Biochemist: How does a binder cover exposed hydrocarbon on a protein without stranding the charged groups around it? That is the problem at this site on the DUF6894 domain-containing protein from Rhizobium radiobacter, and our binder is a nanobody.

The target sequence is MPRYFFHVRDAEGLSVDTEGAMLSDDERACIEAVQAAREMLAEKILKNEVVDGAEFEVVRGDGVLVAKIPLKSVVRFE

The starting nanobody is QVQLQESGGGLVQAGGSLRLSCAVSGSFAFLLFLDWYRQAPGKQRELVASLDLLGETEYADSVKGRFTITRDNAKNTVYLQMNSLKPEDTAVYYCHATAVWLYEEEDEAEYWGQGTQVTVSS

Modelled complex:
């Protein structure tokens, strides 16, 4: 199973995920990233923090960038 | 780019059923949201059903229990099964998708189909 890293980028820079997670494929990694993004978004809302500009960068162990997932993109209000 | 093509619309009697299909093609990493919207004459477009990447669904109150959204990953197709149709369901139905991209460029992550007419007669 490939290892996937879930880095967080915002206006202050990149918070690197050094541990990562073993997941079956890229689709599973994106699902995990969306779940993590929704959790982080909920926490920011509870703390009245700015969400805009924050995103997950999903990187596979071979260095391939799988996806960039902005926190604000994982929910809808309309 | 992502292309969406709806089919399965038509004329049906009240109480009847239809299944709409939306074929998804093009290049993208993954689809985050897959939705059906509808627009009746003189009304605003409204969300009917939604399916996200995690498999969670959401429905408009007016269609709960009658409509079901599903996805066939092997065919890259999303469906809307419409049962117990009412004249009030008459509308143009639109497929809508939000894609996840490797290099997201502004708001081009959302895509619309051209629509398929559903007409429910009494």
């Amino acid at each position: 199973m490939p290892r996937y890293f879930f880095h967080v980028r915002d206006a202050e820079g990149l918070s690197v995920d050094t541990e990562g997670a073993m997941l079956s494929d890229d689709e599973r990694a994106c699902i995990e990233a969306v779940q993590a993004a929704r959790e982080m978004l909920a926490e920011k809302i509870l703390k009245n923090e700015v969400v805009d500009g924050a995103e997950f960068e999903v990187v596979r162990g071979d260095g391939v960038l799988v996806a960039k997932i902005p926190l604000k993109s994982v929910v809808r209000f309309e | 780019q992502v292309q969406l093509q709806e089919s399965g619309g038509g004329l049906v009697q009240a109480g009847g059923s239809l299944r709409l299909s939306c074929a998804v093609s093009g290049s993208f990493a993954f689809l985050l949201f897959l939705d059906w919207y509808r627009q009746a004459p003189g009304k605003q477009r409204e969300l009917v059903a939604s399916l996200d990447l995690l498999g969670e669904t959401e429905y408009a109150d007016s269609v709960k229990g009658r409509f079901t959204i599903t996805r066939d990953n092997a065919k890259n197709t999303v469906y809307l099964q419409m049962n117990s149709l009412k004249p009030e369901d008459t509308a143009v139905y639109y497929c809508h998708a939000t894609a996840v991209w490797l290099y997201e460029e502004e708001d081009e992550a959302e895509y619309w189909g051209q629509g398929t007419q559903v007409t429910v007669s009494s």

Structural biologist: The site spans helix, strand and loop, with valines and isoleucines among acidic and basic residues. Every structure and every effect on binding here comes from computation, not experiment. Numbering runs sequentially along each chain, with no antibody scheme.

Biochemist: Mutations are all in the nanobody, and the starting design is the running best. Does D52->A gain or lose affinity?

Structural biologist: It is predicted to lose affinity. D52, in CDR2, forms a salt bridge with R38 on a target helix. With alanine, no reliable binding arrangement emerges, plausibly because a methyl group cannot pair with that positive charge.

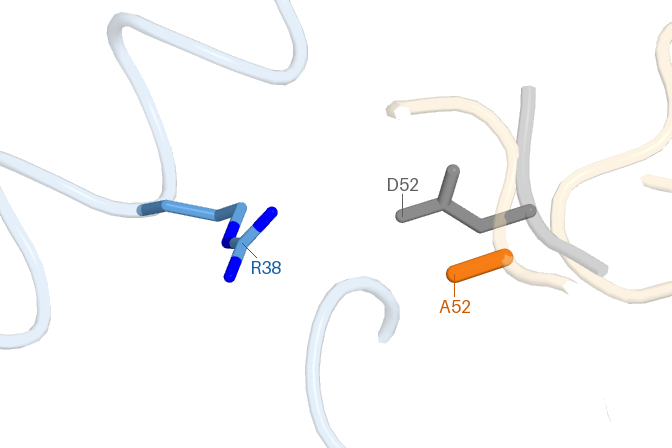
D52->A beside target R38, with the old side chain in gray, the new one in orange and target residues in blue. Here and below, any dashes link polar atoms that lie close in one sampled model; a bond that most other predictions lack is treated as absent in the text.

Biochemist: Is the interaction likely to be reinforced by F33->I?

Structural biologist: No, it is likely to be badly undermined. F33, in CDR1, lies against target V74, V75 and R76, whereas the isoleucine variant has no dependable docking. Isoleucine is hydrophobic too, so the missing ingredient may be the broad, flat ring.

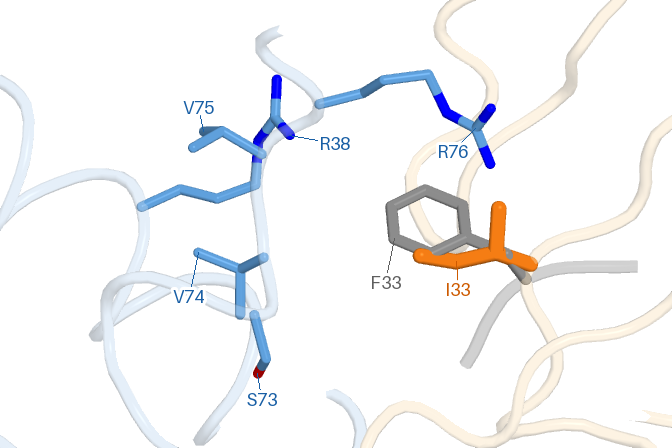
F33->I with target R38, S73, V74, V75 and R76.

Biochemist: Does F30->W tend to improve or spoil binding?

Structural biologist: Neither, in the predictions. F30, in CDR1, rests on the target's helical D26, E27 and C30, while tryptophan makes no consistent contact. The contacts don't explain why that costs so little. We keep F30.

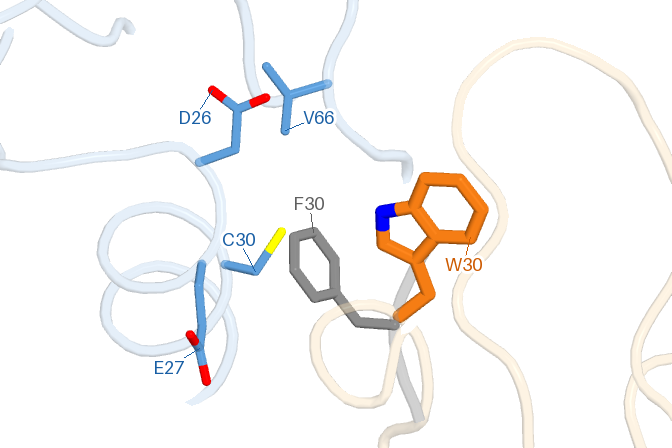
F30->W with target D26, E27, C30 and V66.

Biochemist: Is S50->D predicted to improve on the running best?

Structural biologist: No, it is a predicted setback. S50, in CDR2, hydrogen-bonds to target R76, and with aspartate the complex becomes uncertain. An acid near arginine sounds attractive, but the binder's D35 already pairs with R76, and another carboxylate might repel it.

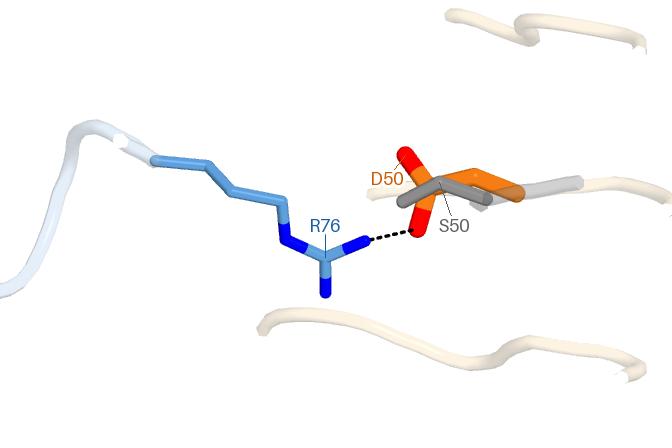
S50->D with target R76.

Biochemist: Where does S50->T stand relative to the running best?

Structural biologist: About level in predicted binding. Threonine preserves the hydrogen bond to target R76, suggesting that a small, neutral hydroxyl is what suits this position. Its extra methyl brings no evident benefit, so S50 stays.

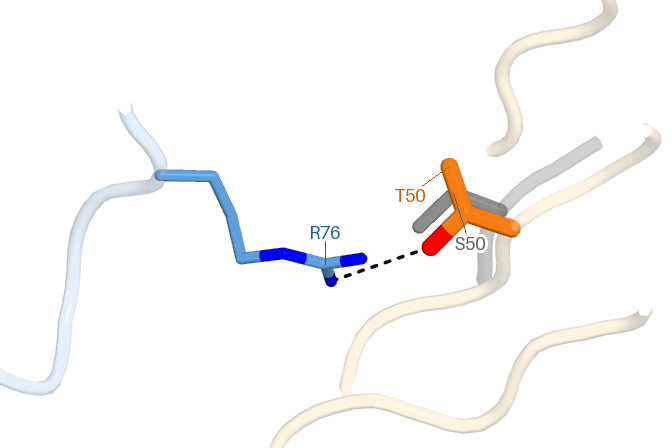
S50->T with target R76.

Biochemist: Can I order L53->Y without worrying about losing binding?

Structural biologist: No, binding is expected to drop. L53, in CDR2, sits against C30 and I31 on the target helix. The tyrosine variant cannot be placed with confidence, perhaps because its long, rigid ring finds too little room there.

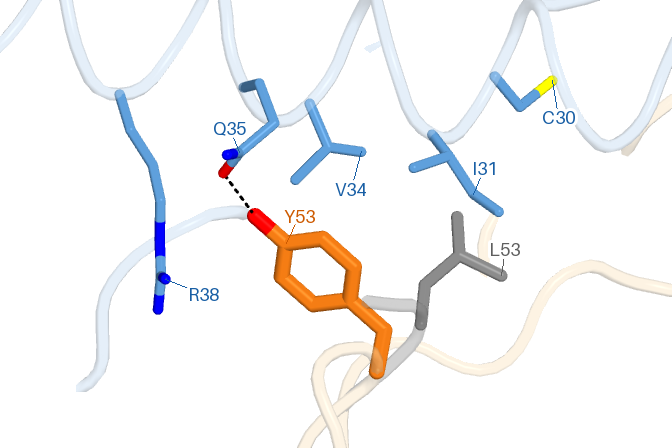
L53->Y with target C30, I31, V34, Q35 and R38.

Biochemist: Does the D35->Y variant gain or lose affinity?

Structural biologist: It loses a great deal of predicted affinity. D35, in CDR1, makes the salt bridge to R76 in a target loop. Tyrosine removes the charge and adds bulk, and either could account for the failure to find a convincing complex.

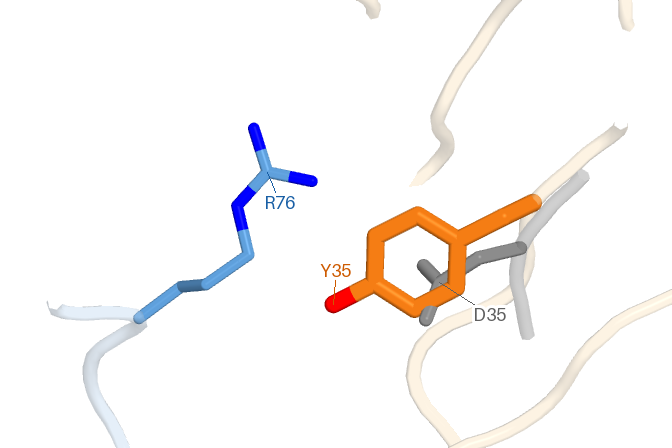
D35->Y with target R76.

Biochemist: Would F33->L reinforce the interaction?

Structural biologist: No, it would likely weaken it severely. The ring's contacts with target V74, V75 and R76 give way to an unresolved binding mode. Leucine branches differently from isoleucine yet fares as poorly, which points toward a need for an aromatic face.

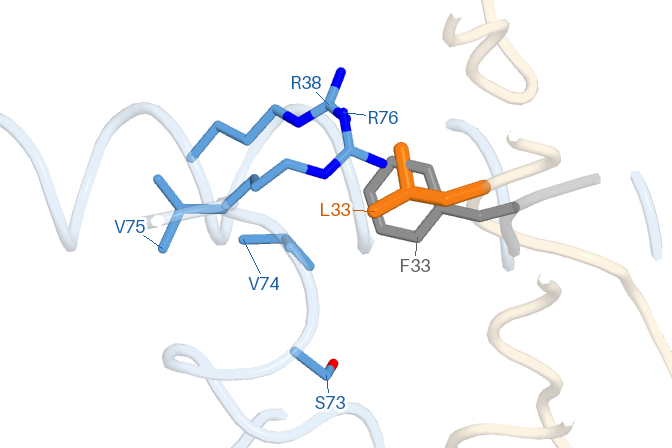
F33->L with target R38, S73, V74, V75 and R76.

Biochemist: Does L32->D help or hurt binding?

Structural biologist: It tends to hurt in the model. L32, in CDR1, nestles against target V34 and V74, and the aspartate variant has no trustworthy placement. Burying a carboxylate against valines would strip away its water without supplying a partner.

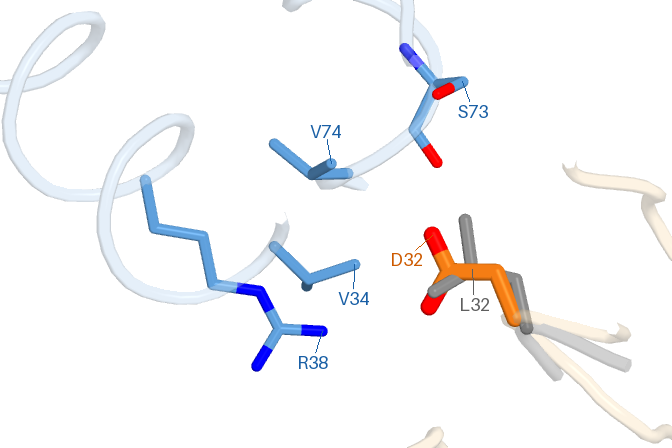
L32->D with target V34, R38, S73 and V74.

Biochemist: Is F33->W an improvement on the running best?

Structural biologist: Yes, a predicted improvement. Tryptophan keeps the contacts with target V74, V75 and R76 and also reaches S73. Its larger ring system probably covers this stretch more fully, consistent with the poor showing of the aliphatic residues. W33 joins the running best.

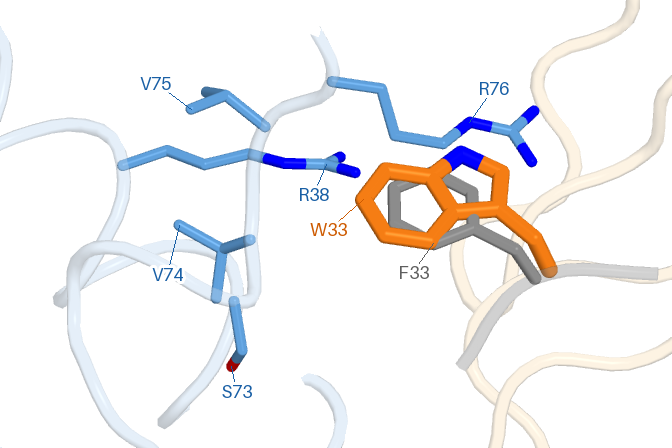
F33->W with target R38, S73, V74, V75 and R76.

Biochemist: How does E108->P compare with that new running best?

Structural biologist: It is computed to be about level. At this CDR3 position, neither glutamate nor proline touches the target consistently. Removing the charge and restricting the backbone appear to matter little, and E108 stays.

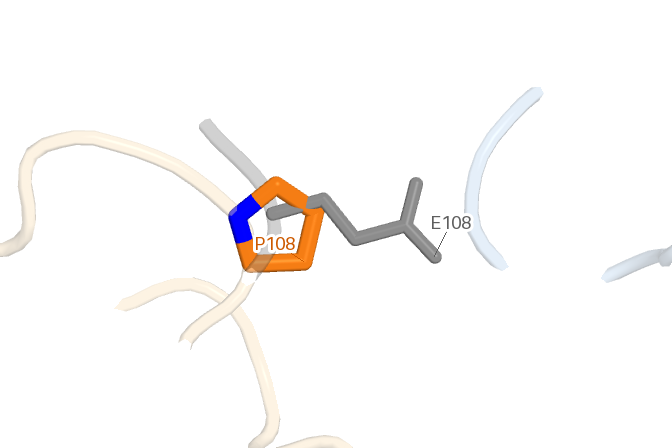
E108->P, with no target residue close enough to be drawn.

Biochemist: Could I order L102->F without risking binding?

Structural biologist: Yes, binding should hold steady in the predictions. Both leucine and phenylalanine at this CDR3 position lie against V66 and A67 on a target strand. Either seems to provide enough nonpolar surface, so we keep L102.

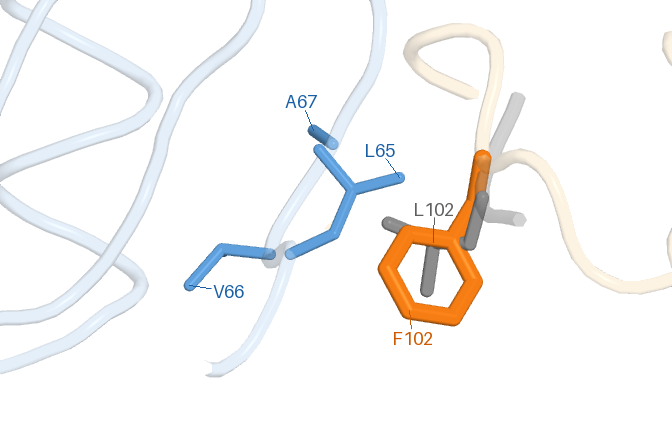
L102->F with target L65, V66 and A67.

Biochemist: Does L53->A gain or lose affinity against the running best?

Structural biologist: It makes a large predicted gain. Leucine presses on target C30 and I31, while alanine only grazes I31 and V34. The binder's F30 now reaches target I31 and V34, and its W33 trades packing against target S73 for a hydrogen bond to that residue's backbone. The binder's L32 and L54 lose contact with target V34.

Given the earlier tyrosine result, I infer that bulk at 53 keeps neighboring side chains from seating well. A53 is carried forward alongside W33.

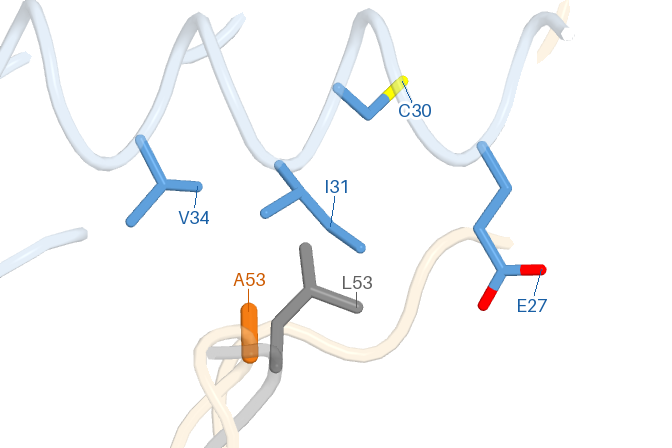
L53->A with target E27, C30, I31 and V34.

Biochemist: Is L54->R likely to strengthen the interaction?

Structural biologist: No, it is likely to undermine it heavily. L54, in CDR2, covers target I31, whereas arginine lies against target Q35 and hydrogen-bonds to it. The binder's F30 also loses target E27, and its E105 loses target L65. An exposed hydrogen bond probably cannot repay the lost hydrophobic contact, and nearby target R38 may repel the new charge.

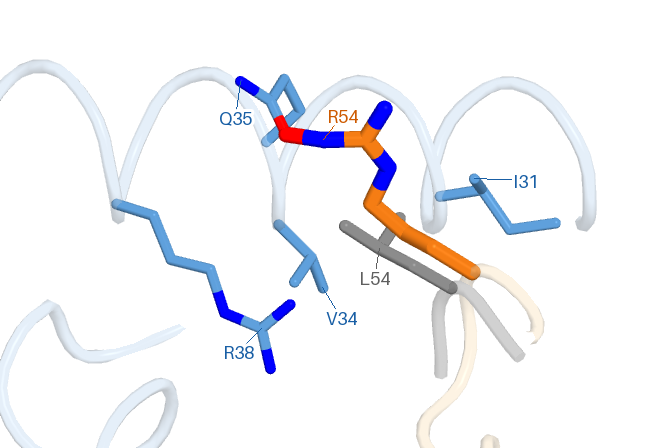
L54->R with target I31, V34, Q35 and R38.

Biochemist: Does L102->G tend to improve binding or spoil it?

Structural biologist: The predictions say it spoils it. Leucine contacts target V66, while glycine merely brushes V66 and A67. The binder's neighboring Y103 loses its hydrogen bond to target D26 and its packing against V64 and V66. Binder L32 regains target V34 and V74, and binder L54 regains V34, but that apparently falls short. Since phenylalanine is tolerated, a sizable side chain at 102 may help hold Y103 in place.

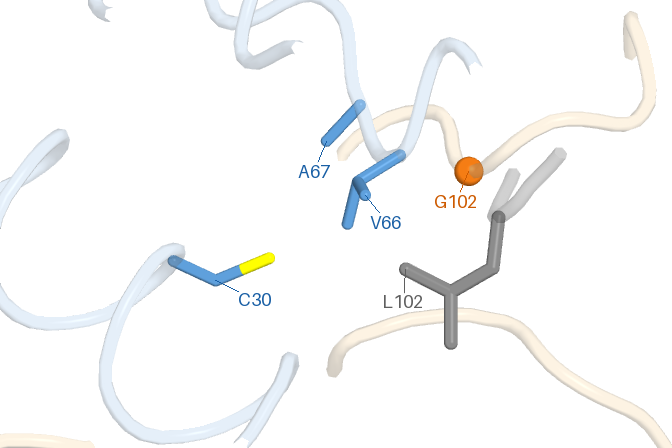
L102->G with target C30, V66 and A67.

Biochemist: Is L32->Y predicted to outdo the running best?

Structural biologist: No, it is predicted to be much worse. Leucine here only skims target V34 and S73. Tyrosine does settle against V34, but the nanobody shifts. Although its A53 gains target I31, its F30 loses target V34, its W33 loses the hydrogen bond to target S73, and its D52 loses the salt bridge to target R38. The ring seems to win a local contact by displacing the rest of the interface.

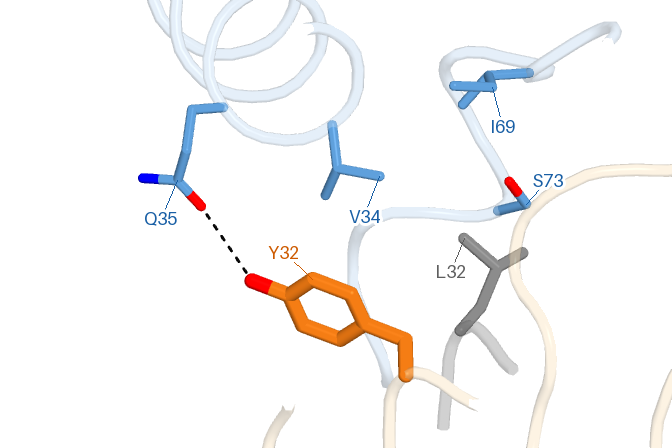
L32->Y with target V34, Q35, I69 and S73.

Biochemist: Where does D35->S stand against the running best?

Structural biologist: Behind it in predicted binding. Serine still hydrogen-bonds to target R76, but the salt bridge is gone. Both a small and a large neutral replacement fare worse than aspartate, which suggests that the charge itself matters.

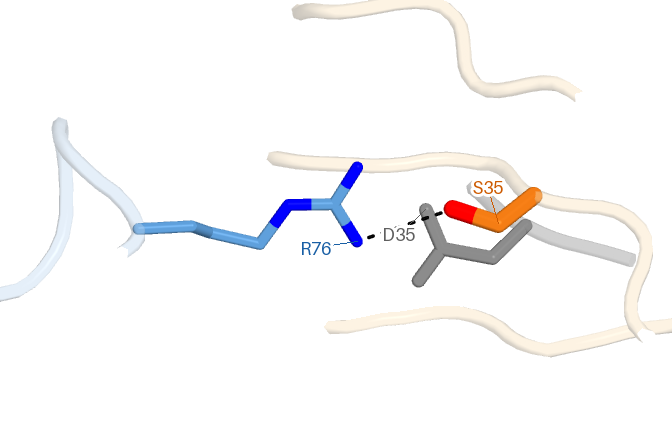
D35->S with target R76.

Biochemist: Can I order D107->G and expect to keep binding?

Structural biologist: Yes, binding is predicted to improve. Neither aspartate nor glycine at this CDR3 position makes a lasting target contact. Elsewhere, binder L32 and L54 regain target V34, and binder E104 replaces E105 against target L65. The binder's W33 loses its hydrogen bond to target S73, and its L102 leaves target V66. Glycine might let this acidic loop settle differently, but the contacts give no clear explanation. G107 is carried forward.

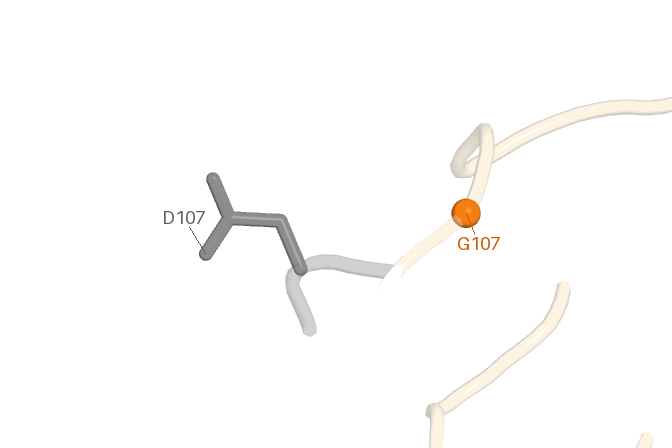
D107->G, with the old binder laid onto the new pose and no target residue near enough to be drawn.

Biochemist: Which design comes out best overall?

Structural biologist: The one carrying F33->W + L53->A + D107->G. It is predicted to bind far better than the start, with a confidently modelled interface.

Its sequence is QVQLQESGGGLVQAGGSLRLSCAVSGSFAFLLWLDWYRQAPGKQRELVASLDALGETEYADSVKGRFTITRDNAKNTVYLQMNSLKPEDTAVYYCHATAVWLYEEEGEAEYWGQGTQVTVSS

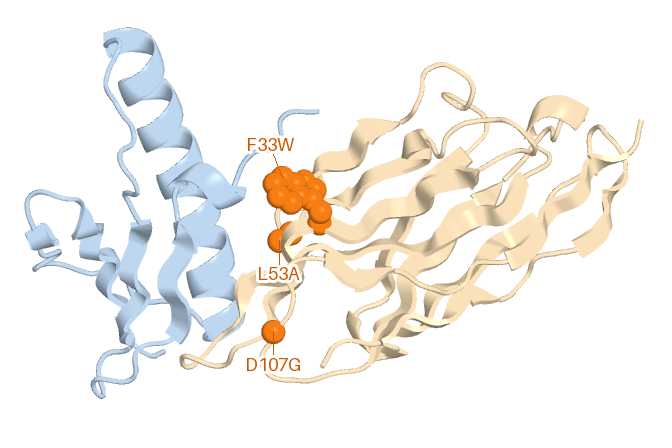
The whole final complex, with the target pale blue, the binder pale orange and side chains that differ from the start as orange spheres.

Biochemist: So what does this target want from a binder?

Structural biologist: The predictions favor closely fitted hydrophobic surface with partners for the target's arginines. Binder position 33 needs an aromatic, preferably tryptophan, against target V74, V75 and R76. Acids at binder 35 and 52 pair with target R76 and R38, respectively, while a small hydroxyl residue at binder 50 also engages R76.

Along the target helix bearing I31 and V34, the predictions favor binder leucines at 32 and 54, with a small alanine at 53 that appears to make room for F30. At the target's V64 to V66 stretch, binder Y103 and E104 supply the contacts, with Y103 hydrogen-bonding to target D26 and, backbone to backbone, to V66. Those residues are not themselves varied, but the surrounding CDR3 does best with a sizable hydrophobic residue at 102 and glycine at 107.

The binder changes to avoid, on these predictions, are aliphatic residues at 33, tyrosine at 32 or 53, aspartate at 32 or 50, arginine at 54, glycine at 102, and loss of the acid at 35 or 52.